User: The target is the intracellular proteinase inhibitor BsuPI domain-containing protein from Bacteroidota.

Target sequence: MLLFSSYTVTAQRGYTEFETEDNMMVMYRWQRATFFKKDSDAVLNLRVTNQNETAVNWTYIVGFYEKGILVYQSEKNQLCFKPGQTRRGGLAGLRFSLEGMKQEDTEKEGFAWDFVTFDVEEVDSCN

Starting nanobody, numbered sequentially along the chain: DVQLVESGGGLVQAGGSLGLSCAASGTISSMNVMGWYRQAPGKQREMVATSTIDGYATYADSAKGRFTISRDNAKNTVYLQMNSLKPEDTAVYYCNYKELFPGGKRIRYWGQGTQVTVSS

Folding the sequences together gives this model.
């Protein structure tokens, strides 16, 4: 049961839990690339939290699938997370879109997104 | 539910080749990704190769050029041909089956693993 999930007067969309794997909590939401253009491309935004007690390097590739066929694949990215650290947004490399794909396309039964690669490596520290 | 049966592991000399096979059974969806992961002693499990239902393959950097994934959808079976094997390829290799859901929920199934040992 969801009672509510909202925040500031400018931000309005809560994140949905995707999955926690290897103590990396992944939250996501879809939004328009251009806020005021309803027909602009859909953007997948990730918010990722390291729930490990150690620093980790997280290596990931995001994919979009239509009827099980990969139609978009991000570049391979790597981010280091301190224990408990949350990262999000485009500067962190956690925004993804496919040119021409709209938000309603993400709601179709045959659409899915998932990680093509999701690898976690413990490290001594970030830097 | 999905069950995965792996075969083909073993001991091979460096530079040699080995083929792995994994058959999926049970409730098989039309929207899945199958693949191979491996875990060496003291290391975390890592992706080796995956294949979409239409055969689009993704490889780890360590496997690219040496390993080939393929699948036979009529048999719900995925194969990994490993060539030019090196001692650092020694690991337990796990088959993975991932269902793709709208809305991001993931269901993953894992095989029991098969040992691959590459001697120098």
């Amino acid at each position: 049961m969801l009672l509510f999930s909202s925040y500031t007067v400018t931000a309005q969309r809560g994140y949905t839990e995707f999955e926690t794997e290897d103590n990396m909590m992944v939250m996501y939401r879809w939004q328009r690339a251009t806020f005021f253009k309803k027909d602009s491309d859909a953007v997948l935004n990730l918010r990722v939290t390291n729930q490990n007690e150690t620093a980790v390097n997280w290596t990931y590739i995001v994919g979009f699938y239509e009827k099980g066929i990969l139609v978009y694949q991000s570049e391979k990215n790597q981010l280091c997370f301190k224990p408990g650290q949350t990262r999000r947004g485009g500067l962190a490399g956690l925004r993804f879109s496919l040119e021409g794909m709209k938000q309603e396309d993400t709601e179709k039964e045959g659409f899915a997104w998932d990680f093509v690669t999701f690898d976690v490596e413990e490290v001594d520290s970030c830097n | 539910d999905v069950q995965l049966v792996e075969s083909g592991g073993g001991l091979v000399q460096a530079g040699g080749s080995l083929g792995l096979s994994c058959a999926a059974s049970g409730t098989i969806s039309s929207m899945n990704v199958m693949g191979w992961y491996r875990q060496a002693p003291g290391k975390q499990r890592e992706m080796v190769a995956t294949s979409t239902i239409d055969g689009y393959a993704t490889y780890a950097d360590s496997a690219k050029g040496r390993f080939t994934i393929s699948r036979d959808n009529a048999k719900n079976t995925v194969y990994l041909q490993m060539n030019s094997l090196k001692p650092e390829d020694t690991a337990v290799y796990y088959c993975n089956y991932k269902e793709l859901f709208p809305g991001g929920k993931r269901i993953r199934y894992w095989g029991q693993g098969t040992q691959v040992t590459v001697s120098s």

All structures and outcomes here are computed, not measured.

The first variant is T52Y, in the binder's CDR2, where T52 only grazes target Y65, G68 and L70. Is it a weaker or stronger partner for the target?

Expert: Much weaker, by prediction. Y52 packs against target Y65 and hydrogen-bonds to it, and binder L100 reaches target A112. However, binder V33, I53 and K98 lose their contacts with target Y65, G68 and the F115 backbone, respectively. The large ring probably displaces its neighbours. The starting design remains the template.

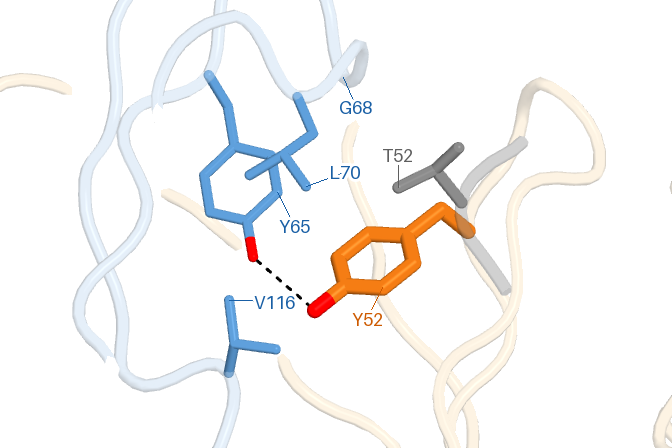
T52Y, with the old side chain gray, the new one orange, and target Y65, G68, L70 and V116 blue. The close-ups each come from a single predicted structure, whose polar contacts are dashed; some don't hold up in repeat predictions, and the text doesn't count them.

User: Binder M31, in CDR1, rests against target K67, G68 and G110. What's the verdict on M31A?

Expert: Neutral. Predicted binding is about the same, so the template stays. A31 only brushes target K67 and G68, while binder M47 gains contact with target T117 and binder R106 stops packing against target E19. The methionine's contacts seem to contribute little.

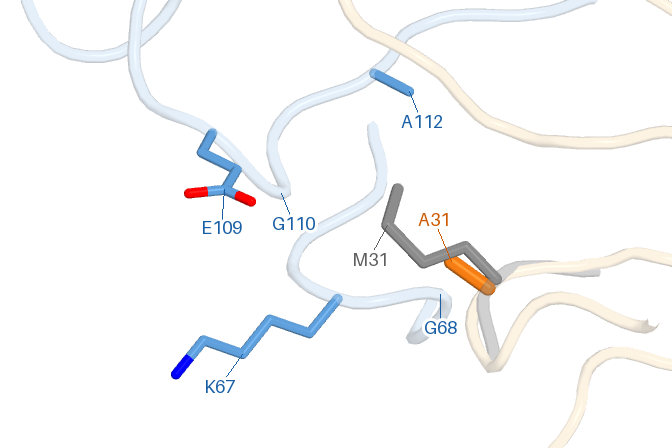
M31A beside target K67, G68 and G110.

User: Binder T50, in CDR2, has no consistent contact with the target. State whether T50I is favourable or unfavourable for binding.

Expert: Unfavourable, in the model. I50 now meets target V116, a gain in contact that doesn't explain the decline.

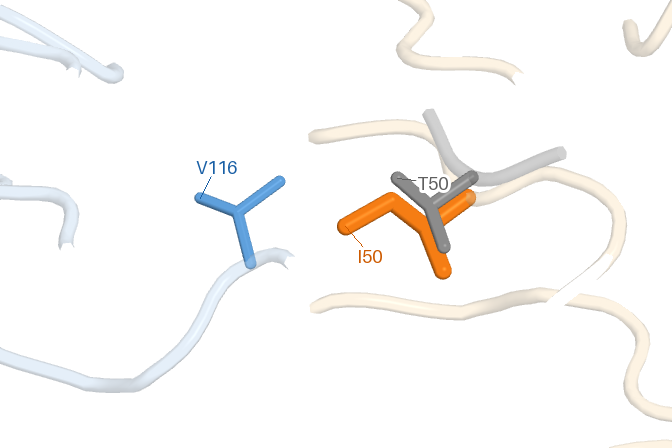
T50I beside target V116.

User: Binder I53, in CDR2, lies against target G68. Is the I53F variant a weaker or stronger partner?

Expert: Weaker, the prediction suggests. F53 hardly reaches G68, and binder M31 loses its own contact with that glycine. An aromatic ring may fit this target loop less closely than isoleucine does.

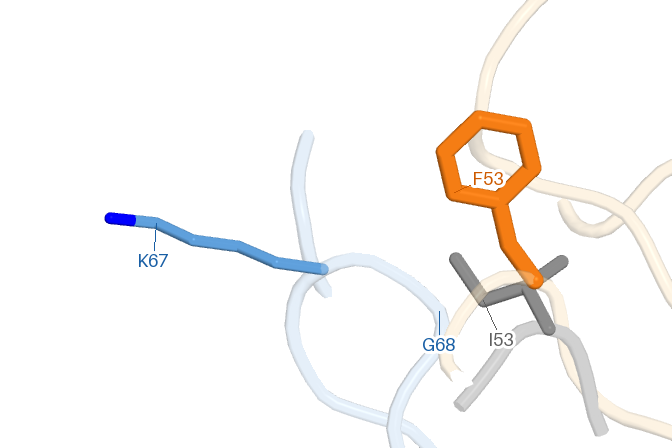
I53F near target K67 and G68.

User: In the binder, CDR2's D54 touches target I69, and CDR3's L100 touches target Y65 and D114. What's the verdict on D54L/L100A?

Expert: Unfavourable, with far weaker predicted binding. The nanobody can't be placed reliably, so there are no new contacts to interpret. Losing the aspartate's charge, the leucine's bulk or both could be responsible.

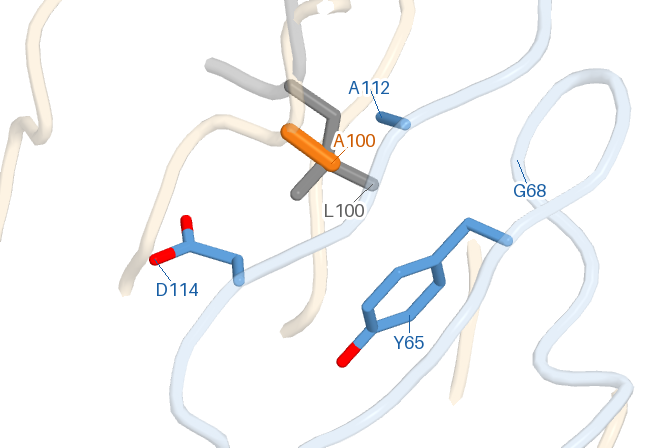
L100A among target Y65, G68, A112 and D114.

User: Back to binder I53 and its contact with target G68. State whether I53L is favourable or unfavourable.

Expert: Unfavourable, as computed. Like phenylalanine, leucine only skims G68. Since leucine and isoleucine are the same size, shape probably matters: branching close to the backbone may bring isoleucine snugly against the glycine.

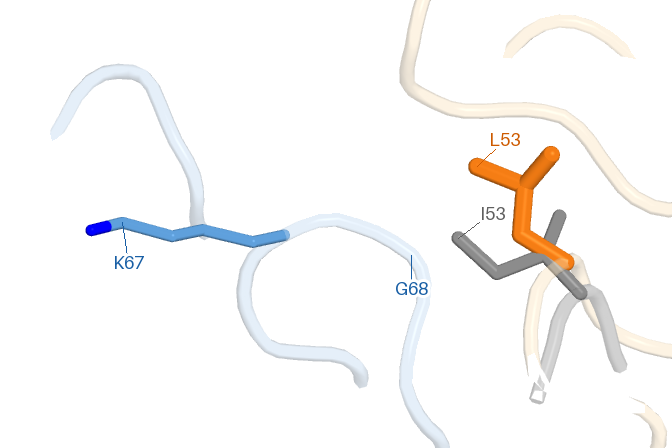
I53L near target K67 and G68.

User: M31F replaces the binder methionine lying against target K67, G68 and G110. Is this variant a weaker or stronger partner?

Expert: Weaker, according to the model. F31 keeps all three contacts. Binder R106 stops packing against target E19, but that also happens with the neutral M31A, so the contacts don't account for the result. Perhaps the site tolerates a small or flexible side chain better than a rigid ring.

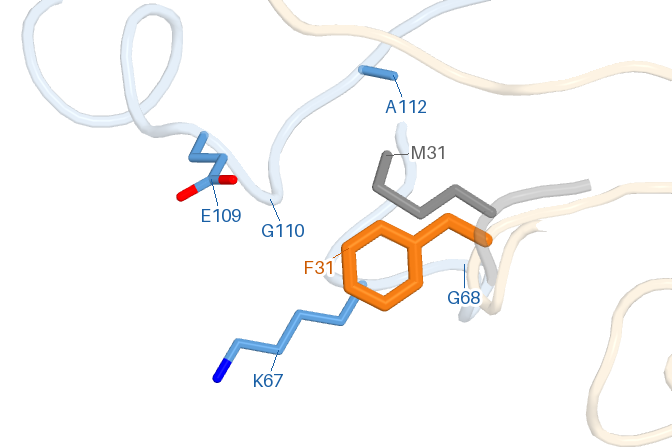
M31F beside target K67, G68 and G110.

User: What's the verdict on D54S, which changes only the binder aspartate touching target I69?

Expert: Unfavourable: predicted binding is much weaker, and no dependable binding arrangement emerges. D54 seems to matter more than its contact suggests, possibly because its carboxylate helps shape CDR2. Its loss might also have been enough to undermine D54L/L100A.

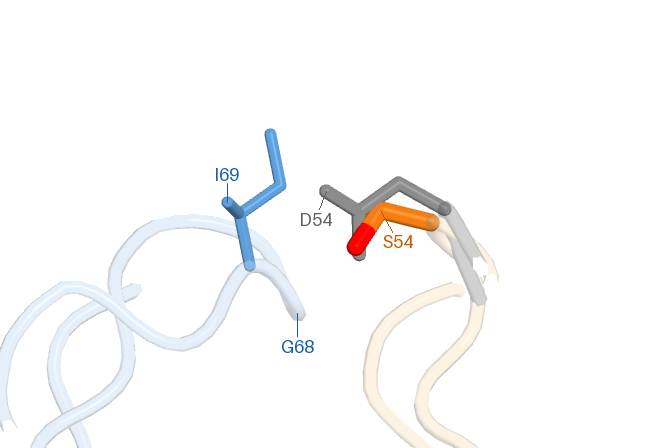
D54S next to target G68 and I69.

User: Binder V33, in CDR1, contacts target Y65, and binder Y56, in CDR2, contacts target L70. State whether V33I/Y56H is favourable or unfavourable.

Expert: Favourable, by prediction, and it becomes the template. I33 and H56 keep the same partners. Binder R106 gains a hydrogen bond to the target's W113 backbone, while binder K98 loses its bond to the F115 backbone. Binder M31 also leaves target G68, and binder K64 approaches the like-charged target K76. A better local fit may outweigh these costs, but neither replacement can be credited alone.

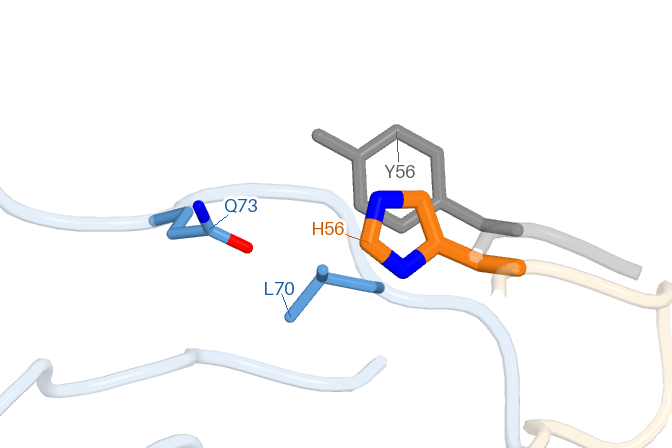
Y56H beside target L70 and Q73.

User: Binder R108, in CDR3, forms salt bridges with target E19 and E21. Is the R108Q variant a weaker or stronger partner?

Expert: Weaker, it appears from the model. The uncharged Q108 makes only glancing contact with E19. Binder R106 picks up salt bridges to both glutamates but gives up its bond to target W113. This acidic patch seems to prefer having both arginines nearby.

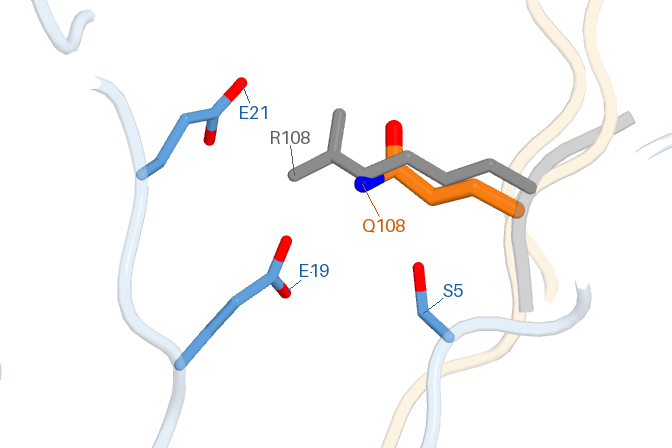
R108Q near target E19 and E21.

User: Binder S30, in CDR1, just brushes target K67 and G68. What's the verdict on S30Y?

Expert: Favourable: predicted binding improves, and Y30 joins the template. It packs against target K67, probably because a broad ring suits the lysine's long hydrocarbon stem. In the binder's CDR3, G104 gains a backbone hydrogen bond with target E19 and K105 packs against that glutamate, while R106 stops packing against target D114.

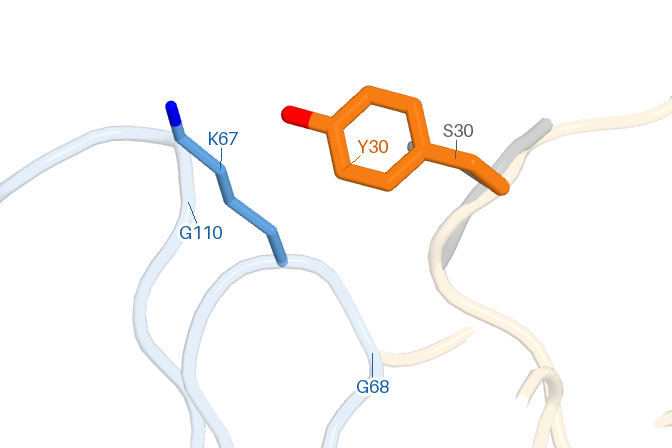
S30Y beside target K67, G68 and G110.

User: Binder P102, in CDR3, sits against target E109. State whether P102T is favourable or unfavourable.

Expert: Favourable, as modelled, so T102 is carried forward too. It contacts target A112 instead. Binder K98 regains its bond to the target's F115 backbone, and binder L100 and F101 reach target G68 and F18, respectively. Binder I33 and G104 lose their links to target Y65 and E19, and binder K64 moves away from target K76. Removing proline's constraint may let CDR3 settle along the target strand.

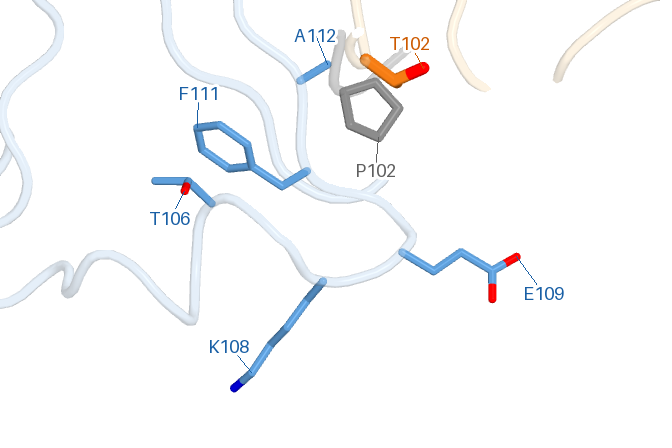
P102T near target E109, F111 and A112.

User: Binder L100 now nestles against target Y65, G68 and D114. Is the L100R variant a weaker or stronger partner?

Expert: Far weaker, the prediction indicates, with no trustworthy placement of the nanobody. Although target D114 offers an opposite charge, the site probably needs a compact, nonpolar side chain and can't accommodate arginine.

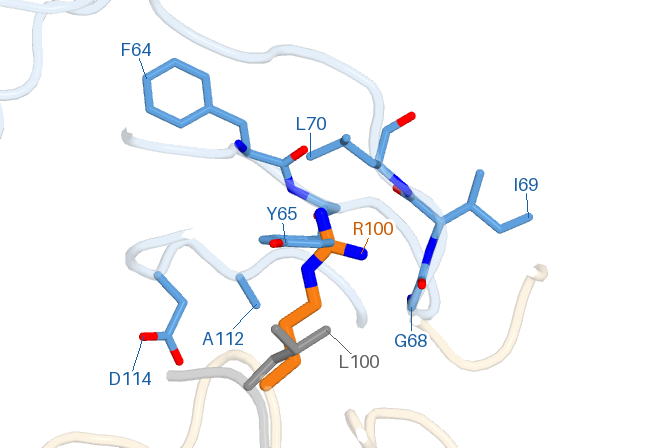
L100R laid onto the template's pose, among target Y65, G68, A112 and D114.

User: L100I/T102D changes that same leucine along with the binder threonine touching target A112. What's the verdict?

Expert: Unfavourable, with much weaker computed binding. I100 keeps target Y65 and G68 but trades D114 for A112, while D102 only grazes target F111 and A112. Binder I33 regains target Y65 and binder R106 bridges to target E21, without compensating. The altered branching at 100 or an added negative charge near an acidic surface could be at fault; this variant doesn't separate them.

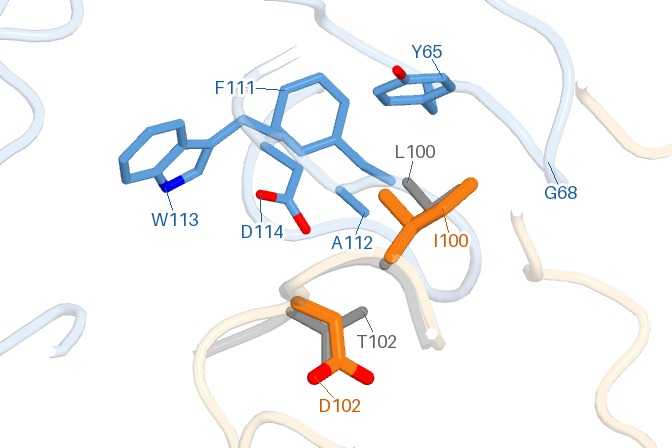
L100I/T102D among target Y65, G68, F111, A112 and D114.

User: Binder Y30 leans on target K67, and binder R108 pairs with target E19 and E21. State whether Y30F/R108G is favourable or unfavourable.

Expert: Unfavourable, by prediction. F30 scarcely meets target K67 and G68, and G108 has no lasting contact. Binder I33 and T52 gain target Y65, and binder L100 shifts from target G68 to A112. Binder K98 loses its bond to target F115, and binder F101 leaves target F18. Given R108Q, the missing salt bridges are a plausible cause, though losing the tyrosine's hydroxyl may contribute.

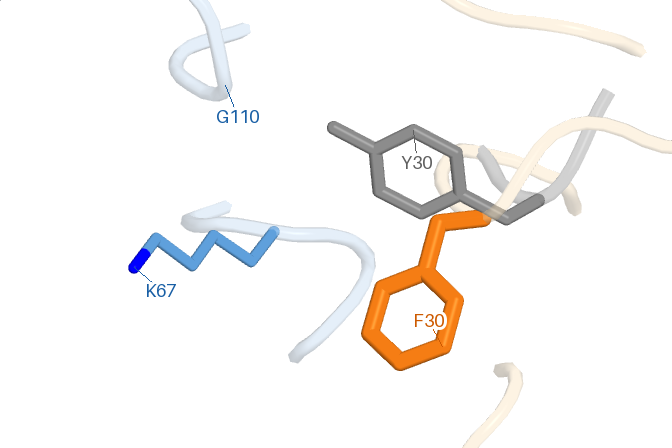
Y30F beside target K67 and G110.

User: Which design is best overall, and what does this target want from a binder?

Expert: The best is S30Y/V33I/Y56H/P102T, with a confidently modelled interface and far better predicted binding than the starting nanobody.

Its sequence: DVQLVESGGGLVQAGGSLGLSCAASGTISYMNIMGWYRQAPGKQREMVATSTIDGHATYADSAKGRFTISRDNAKNTVYLQMNSLKPEDTAVYYCNYKELFTGGKRIRYWGQGTQVTVSS

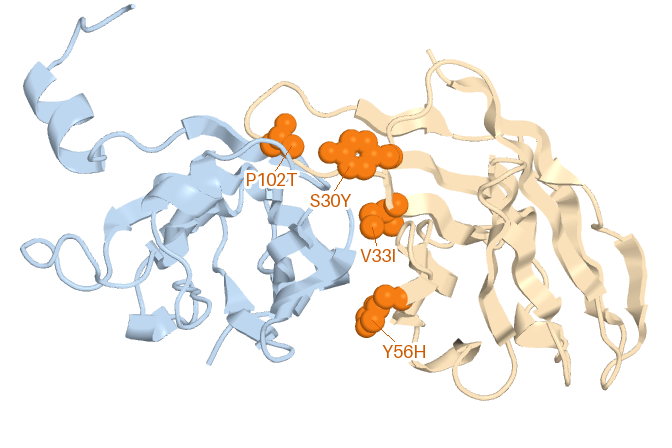
The whole final complex, with the target pale blue, the binder pale orange and the S30Y/V33I/Y56H/P102T side chains as orange spheres.

The predictions favour a CDR3 that lies along the target strand from A112 to F115 and brings positive charge to the nearby acids. Binder K98 pairs with target D114, R106 with target E19 and D114, and R108 with target E19 and E21. Binder F101 packs against target F18, Y28 and W113 and bonds backbone to backbone with W113. On either side of it, the preference is for nonpolar leucine at 100 and threonine over proline at 102.

Around target K67 to L70, the predictions favour a binder with tyrosine at 30, isoleucine at 53 and aspartate at 54, plus I33 and H56 taken together. Position 31 accepts methionine or alanine.

They argue against tyrosine at binder position 52, isoleucine at 50, phenylalanine at 31, leucine or phenylalanine at 53, arginine at 100, the L100I/T102D pair, and giving up D54 or R108.